# A nanobody meets the receiver domain of a response regulator

How do you cover a patch of exposed aromatic rings and leucines when, right beside it, several acidic side chains crowd around a lysine? The first surface offers hydrophobic contact, while the second asks a binder to replace the hydrogen bonds of any water it displaces. That is the problem posed by our target, a response regulator receiver domain-containing protein from Pseudorhodoferax.

Here is the target: MHSHSAFAYKGGPSRSLASSEASLPNDSGLSPMPQRVFLVEDNPLIRQTMTEMLEDVAGACVVAWADSEQPAIAQMRREPWDVALVDLFLREGSGLGVARAFMQRAAHQRLYVVTNYATPDIRERCMRQRVDGVFDKSTELDRLLAALEHGDSA

And here is the starting nanobody: QVQLQESGGGLVQPGGSLRLSCAASGLTSDNYVFGWFRQAPGKEREFVAMIATGLGFTDYADSVKGRFTISRDNGKNTVYLQMDSLKPEDTAVYYCAAVQPGDRRFQDESEYDSWGQGTQVTVSS

The predicted pose of the binder on its target:
Amino acid sequence: MHSHSAFAYKGGPSRSLASSEASLPNDSGLSPMPQRVFLVEDNPLIRQTMTEMLEDVAGACVVAWADSEQPAIAQMRREPWDVALVDLFLREGSGLGVARAFMQRAAHQRLYVVTNYATPDIRERCMRQRVDGVFDKSTELDRLLAALEHGDSA
Amino acid sequence: QVQLQESGGGLVQPGGSLRLSCAASGLTSDNYVFGWFRQAPGKEREFVAMIATGLGFTDYADSVKGRFTISRDNGKNTVYLQMDSLKPEDTAVYYCAAVQPGDRRFQDESEYDSWGQGTQVTVSS
Repeated sequence: MHSHSAFAYKGGPSRSLASSEASLPNDSGLSPMPQRVFLVEDNPLIRQTMTEMLEDVAGACVVAWADSEQPAIAQMRREPWDVALVDLFLREGSGLGVARAFMQRAAHQRLYVVTNYATPDIRERCMRQRVDGVFDKSTELDRLLAALEHGDSA
Repeated sequence: QVQLQESGGGLVQPGGSLRLSCAASGLTSDNYVFGWFRQAPGKEREFVAMIATGLGFTDYADSVKGRFTISRDNGKNTVYLQMDSLKPEDTAVYYCAAVQPGDRRFQDESEYDSWGQGTQVTVSS
């Protein structure tokens, strides 16, 4: 796997599941569908760690990832997603550019910025792009997990 | 390949000002992080300041906050370090460094891929 612009390989094997999922009205019922997470993160070790946390602790499903601004935007327009988790410092472009591209999004879609540099200035700049929250990777992961359960902003 | 050339070092009296320049060539995008580091005689190299040019984000070591300002020239791929209220403890070789952004700790010198040769700043009466 050498593409760093956009990686939807999880979508490849999962595409058979995704295509069958639309025909299963599973149901008004008792088991809500896992949140579909789009992850914008250029560090493969952090992608792995975040994927494990999201799936094991939050019960979400990471459906795709990208490591740079333009591939993230392109993939996010193609993939169904409920939550986007976006790092600001990307290999090319920025997470702020991703947030700007999705200022207008579906009512069910939430976009959170997750970064090591969640200063007050950065938070304000992100909130101007109408993100649903900003979380520091080192100190606010519990708040991120709570937001995934309740839709809270930071 | 990114190449960096510092200039503007010299001898200055305490309380004086100096402006360092870092001219960059070989950049593959307009989205880089530039750092200034310094190494005083007999000491380890330490972080001074950084600028992420795509976001315009800056950060400073506590020892220089309020006295030093990092900036860039939008048209020329040059990064500046304006140093005001200079003190003898600012005496060091100053190095410019660059890296493409990503999930990194930009105060850590090991995160940077490209380095200049350094320019000497001496603050003494």

The structures are predicted, and every verdict on binding is computed from their interfaces rather than measured. Numbering runs sequentially along each chain, not by an antibody scheme.

At the start, the binder's Leu55 and Phe57 in CDR2 and Phe106 in CDR3 gather around target Phe89. Binder Asp103, also in CDR3, reaches the charged cluster, and Asn31 in CDR1 hydrogen bonds to the backbone of target Gly93. Each trial is built on the running best and compared with it.

## CDR3 and the edge of the charged cluster

Let's begin with P101A and F106A, both in CDR3. The variant is predicted to bind worse. Binder Pro101 only grazes target Asp42 and residues 89 to 91, whereas Phe106 lies against target Phe89 and Tyr117 and makes a backbone hydrogen bond to the tyrosine. With two alanines, the nanobody cannot be placed reliably. We might suspect the missing ring, but this pair cannot separate the two substitutions.

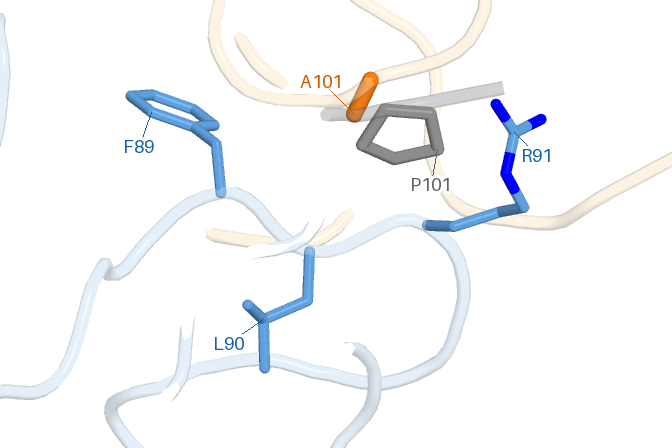
P101A near target Phe89, Leu90 and Arg91, with the old side chain gray, the new one orange and the target's residues blue. Each close-up shows one of several predicted models, with close polar atoms joined by dashes; the description keeps to bonds found in a majority of the models.

Now take G102D on its own. The modelled interface deteriorates. The binder's glycine sits lightly against target Asp42 and Phe89, and the aspartate version has no dependable pose. There may be little room for a side chain here, or the loop may need glycine's backbone freedom. A negative charge near Asp42 could add to the cost.

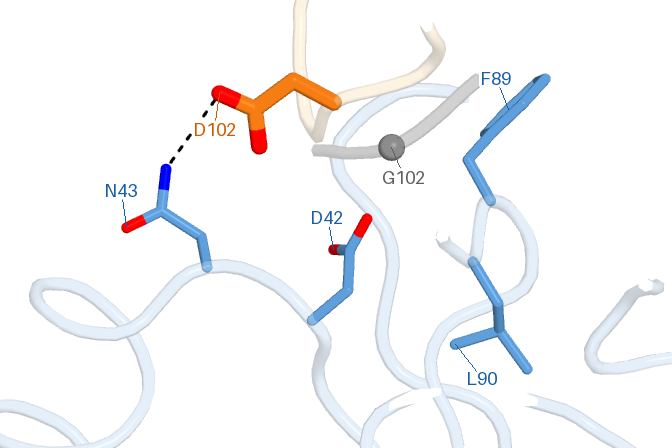
G102D beside target Asp42, Asn43, Phe89 and Leu90.

What about G102D together with D103E? This is a poorer predicted binder than the start. Binder Asp103 forms a salt bridge with target Lys137, hydrogen bonds to Asn116 and touches Ile46, all close to the like charges of Glu41 and Asp87. Glutamate pushes the charge one carbon farther out. We have no trustworthy picture of where it goes, and G102D is already predicted to be harmful alone, so the glutamate's effect stays open.

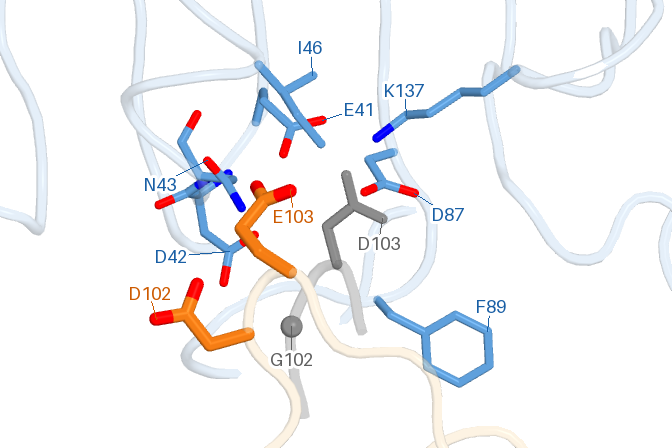
D103E and G102D laid onto the earlier design's pose, among target residues including Glu41, Asp42, Asp87 and Lys137.

Next come G102A and F106I, and the pair is predicted to be harmful. Alanine adds just a methyl group near target Asp42 and Phe89, while isoleucine puts a branched chain where a flat ring meets target Phe89 and Tyr117. Either could disturb the fit, but the new contacts are too uncertain to tell us.

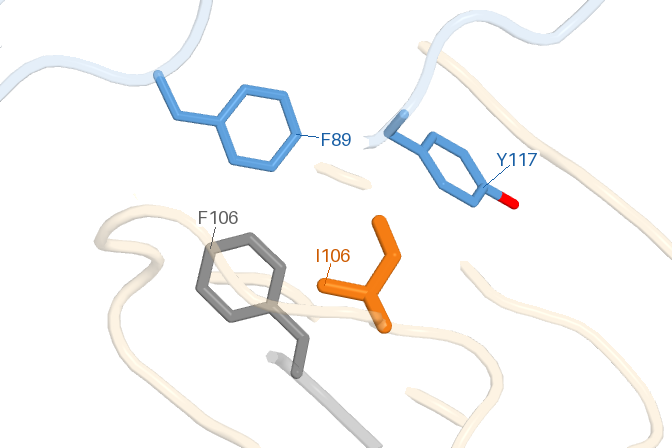
F106I with target Phe89 and Tyr117.

## Two loops around target Phe89

We now pair L55I in CDR2 with F106M in CDR3. Predicted binding is about the same. Binder Ile55 keeps the leucine's contacts with target Leu88, Phe89, Ser94 and Leu96, and its backbone hydrogen bond to Arg125. Met106 still covers target Phe89 and Tyr117, though the hydrogen bond to Tyr117 goes. A long, flexible, nonpolar chain can apparently stand in for the ring here. With no gain, the start remains the running best.

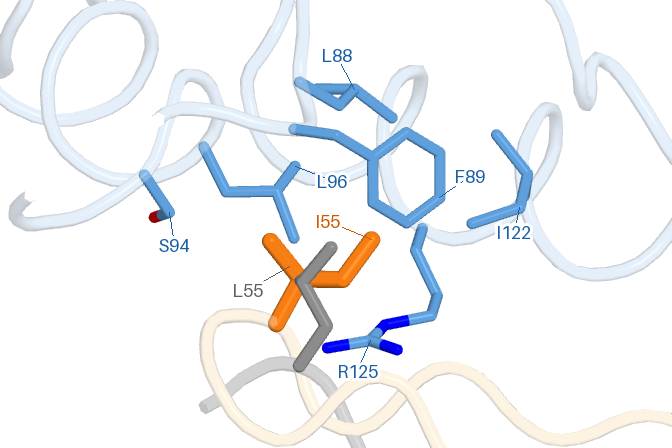
L55I among target Leu88, Phe89, Ser94, Leu96, Ile122 and Arg125.

At the same positions, try L55V and F106K. This nanobody is predicted to bind far more weakly, and no convincing pose emerges. Valine has less reach toward the target's leucines. Lysine is long and flexible like methionine, but it brings a charge to the aromatic surface of Phe89 and Tyr117, where shedding water would plausibly be expensive.

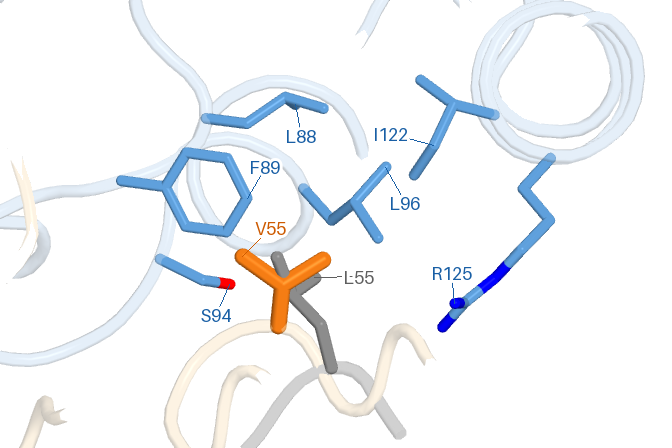
L55V with target Leu88, Phe89, Ser94, Leu96, Ile122 and Arg125.

With G102P and R105Y, both in CDR3, the modelled interface deteriorates. Binder Arg105 only brushes target Asn116 and Tyr117, and we cannot say where the tyrosine settles. Proline restricts the backbone beside target Asp42 and Phe89. Aspartate, alanine and proline at 102 have now all appeared in poorer predicted binders, which suggests a need for glycine, although only aspartate is tested alone.

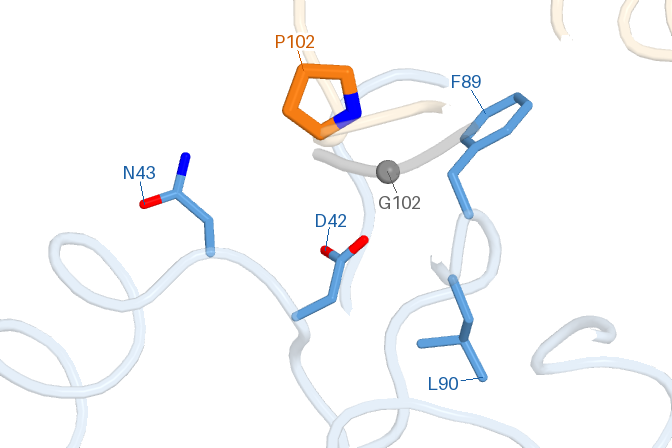
G102P near target Asp42, Asn43, Phe89 and Leu90.

Suppose we make F57I and F106I. The result is predicted to bind worse. Binder Phe57 rests on target Phe89, Tyr117 and Ile122, sharing the first two with Phe106. The isoleucines are hydrophobic too, yet the complex loses its well-defined arrangement. I infer that shape and reach matter at one or both positions.

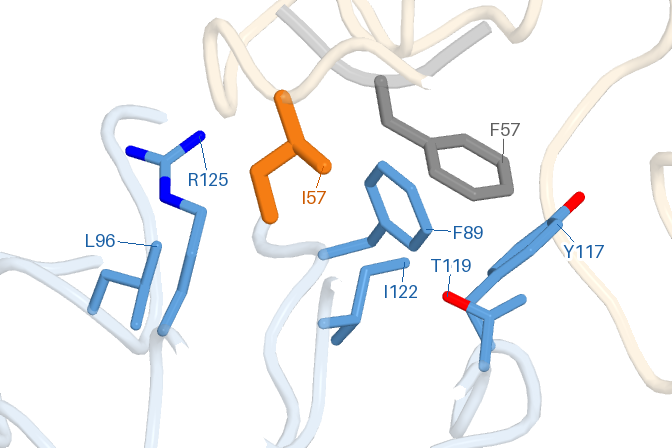
F57I facing target Phe89, Tyr117, Ile122 and their neighbours.

Our next trial combines G54L and L55I in CDR2. The modelled interface improves. Binder Gly54 has no steady partner, but Leu54 settles against target Gly93, whose lack of a side chain leaves the backbone accessible. Ile55 preserves the contacts of the leucine it replaces. The added packing at 54 is the likelier explanation, though that substitution is not isolated. We carry both forward in the new running best.

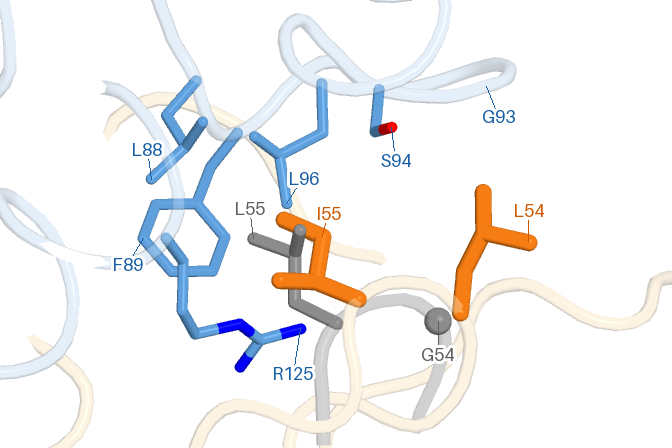
G54L and L55I with target Leu88, Phe89, Gly93, Ser94, Leu96 and Arg125.

On that background we make N31I in CDR1 and F57Y in CDR2, and get a much poorer predicted binder. In the running best, Asn31 hydrogen bonds to the backbone of target Leu90, Arg91 and Gly93, which an isoleucine side chain cannot do. Binder Phe57 meets target Phe89, Tyr117, Thr119 and Ile122, where tyrosine's hydroxyl would need both room and a partner. Without a reliable pose, both explanations remain possible.

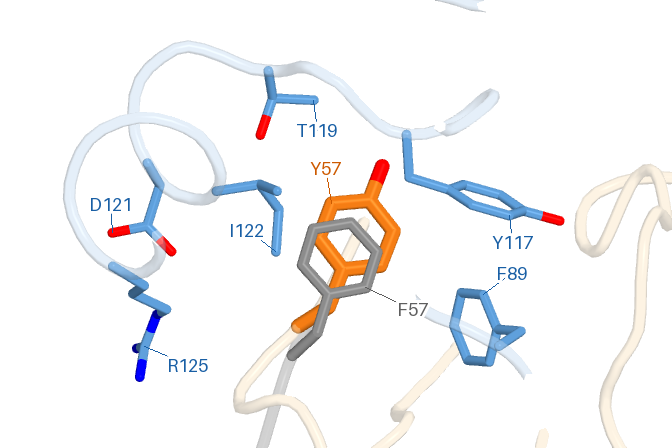
F57Y beside target Phe89, Tyr117, Thr119, Asp121, Ile122 and Arg125.

Consider F57L with F106K. Predicted binding is far weaker. Both binder rings that meet target Phe89 and Tyr117 are gone, replaced by a smaller aliphatic chain and a charged one, and the nanobody's placement becomes uncertain. Lysine at 106 has now accompanied two large losses, consistent with a patch that prefers nonpolar partners, though each time a second substitution comes along.

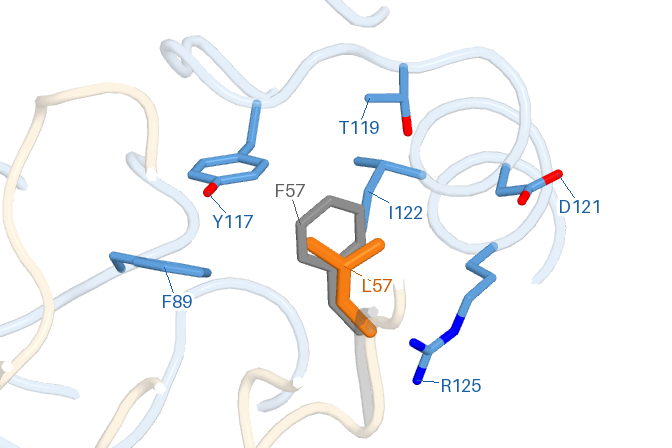
F57L with target Phe89, Tyr117, Thr119, Ile122 and nearby residues.

## The rim of the interface

Here is P101A by itself. The nanobody is predicted to bind more tightly. In the running best, Pro101 leans on target Phe89. Alanine gives that up and only skims Asp42, Leu90 and Arg91, while binder Ile55 loses contact with target Leu96. But look two residues along CDR3: Asp103 gains packing against target Glu41 and Asp87, and a backbone hydrogen bond to Asn43.

Perhaps removing the proline lets the loop seat itself better. The result also points toward F106A as the trouble in our first trial, although CDR2 has changed since then. Ala101 joins the running best.

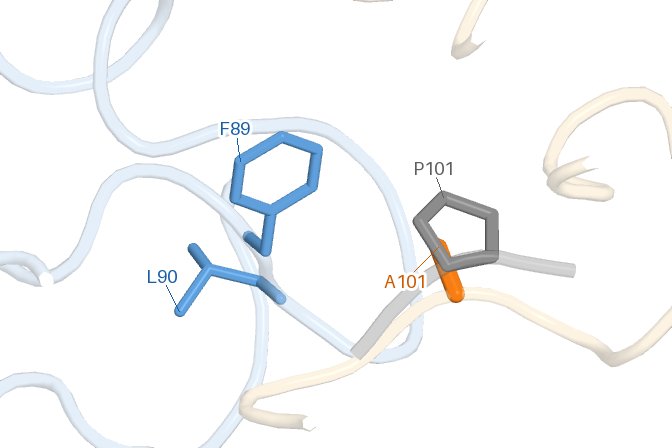
P101A beside target Phe89 and Leu90.

Then we have G56D in CDR2 and Q107N in CDR3, a pair predicted to be helpful. Binder Gly56 makes a backbone hydrogen bond to target Arg125, whereas Asp56 has only a glancing contact with it. Binder Asn107 just reaches target Tyr117, where the glutamine has no lasting contact. Elsewhere, binder Ile55 regains target Leu96 and loses Ser94, and binder Arg104 loses a backbone hydrogen bond to Tyr117.

Attraction between Asp56 and Arg125 might contribute, but these contacts don't really explain the gain. Both substitutions go into the running best.

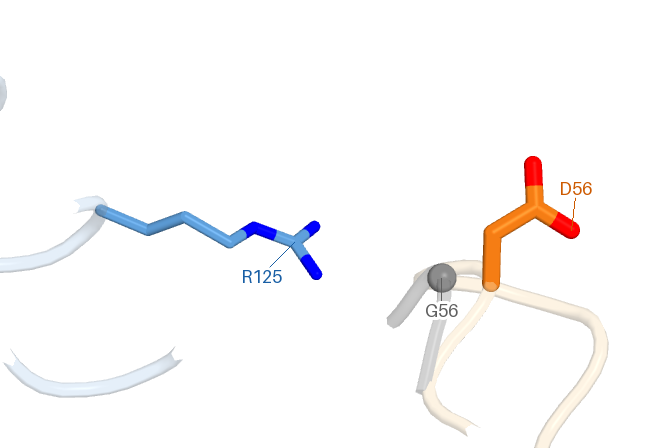
G56D next to target Arg125.

## The charged cluster and the aromatic pair

Now make D56N and D103P. The modelled interface deteriorates sharply. Binder Asn56 keeps the faint contact with target Arg125, without the charge. Binder Asp103, by this stage, nestles against target Glu41 and Asp87, bonds through its backbone to Asp42 and Phe89, and retains its links to Asn116 and Lys137. Proline merely rests against Asp42 and Asn43. It has neither a carboxylate nor a backbone NH, so losing that network is the probable cause, though D56N may share in it.

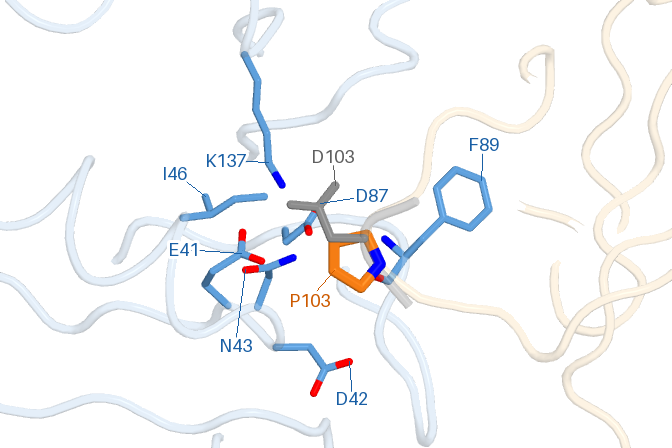
D103P among target Glu41, Asp42, Asn43, Ile46, Asp87, Phe89 and Lys137.

What happens with A101P and F106L? The variant is predicted to bind much worse. Binder Pro101 recovers its contact with target Phe89, while Leu106 loses Phe89 and keeps its packing and hydrogen bond with Tyr117. Binder Asp103 also loses its packing against target Glu41 and Asp87 and its backbone bond to Asp42. That roughly reverses what we saw with P101A, supporting the idea that position 101 influences how Asp103 sits. Leucine's shorter reach may add to the loss.

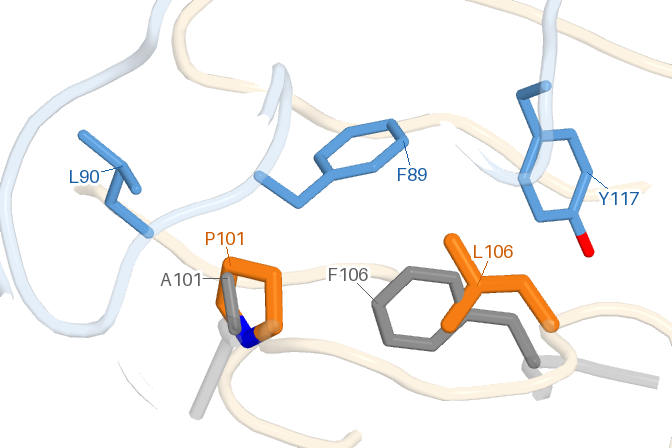
A101P and F106L with target Phe89, Leu90 and Tyr117.

Pairing L54I with F106S is predicted to be very harmful. Isoleucine moves the branch point of the side chain that covers target Gly93. Serine, small and polar, offers little to replace a ring against target Phe89 and Tyr117. The serine looks like the larger disturbance, but there is no credible pose with which to check.

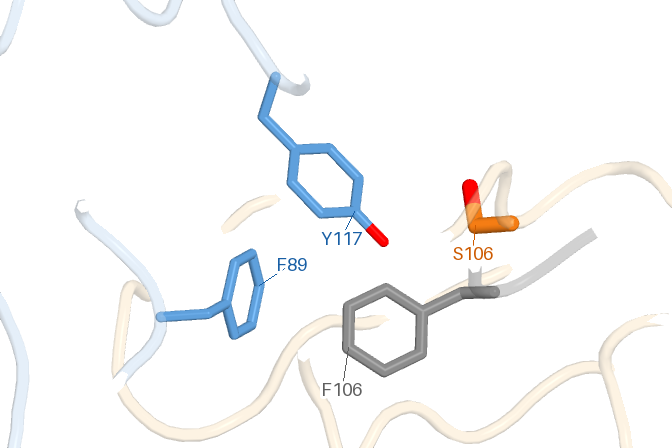
F106S opposite target Phe89 and Tyr117.

Take D103N alone. The nanobody is predicted to bind more weakly. You might expect relief, since the binder's aspartate lies close to two target acids. Indeed, Asn103 hydrogen bonds to target Glu41, Asn116 and Lys137, keeps the backbone bond to Asp42 and touches Asn43. But it gives up the salt bridge to Lys137, the backbone bond to Phe89 and the packing against Asp87. Those interactions seem to outweigh the repulsion, and we keep the aspartate.

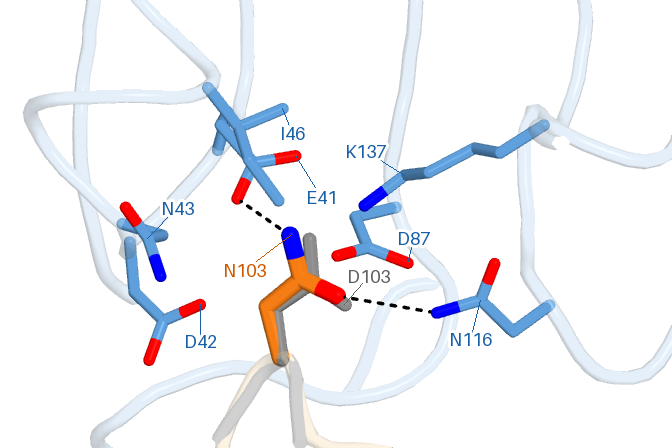
D103N surrounded by target Glu41, Asp42, Asn43, Ile46, Asp87, Asn116 and Lys137.

## The interface as a whole

The best design overall carries G54L, L55I, G56D, P101A and Q107N. It is a far better predicted binder than the start, and its interface is modelled with confidence.

Here is its sequence: QVQLQESGGGLVQPGGSLRLSCAASGLTSDNYVFGWFRQAPGKEREFVAMIATLIDFTDYADSVKGRFTISRDNGKNTVYLQMDSLKPEDTAVYYCAAVQAGDRRFNDESEYDSWGQGTQVTVSS

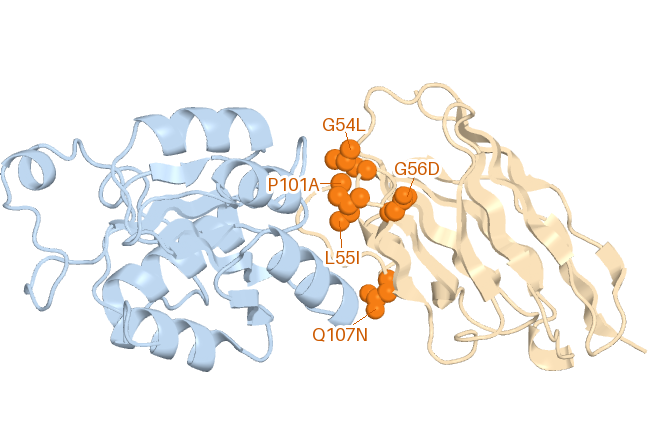
The whole final complex, with the target pale blue, the binder pale orange and the side chains that differ from the start as orange spheres.

So what does this target want? The predictions favor a nonpolar cover for its Phe89, supplied by binder Ala52, Ile55, Phe57 and Phe106, with both phenylalanines also meeting target Tyr117. Leucine or isoleucine serves at 55, and methionine at 106 is predicted to be harmless alongside L55I. Variants with shorter, polar or charged residues at 106, or with replacements at 57, all fare worse, though always as paired substitutions. Along the target's backbone near Gly93, the favored design offers hydrogen bonds from Asn31 and packing from Leu54.

At the charged cluster, the predictions favor aspartate at binder position 103, paired with target Lys137 and preceded by alanine at 101 and glycine at 102. Binder Asp56 and Asn107 are favored together, for reasons that remain unclear. What the predictions advise against is stiffening positions 101 to 103 with proline, removing the charge at 103, or bringing a lysine up against the target's aromatic pair.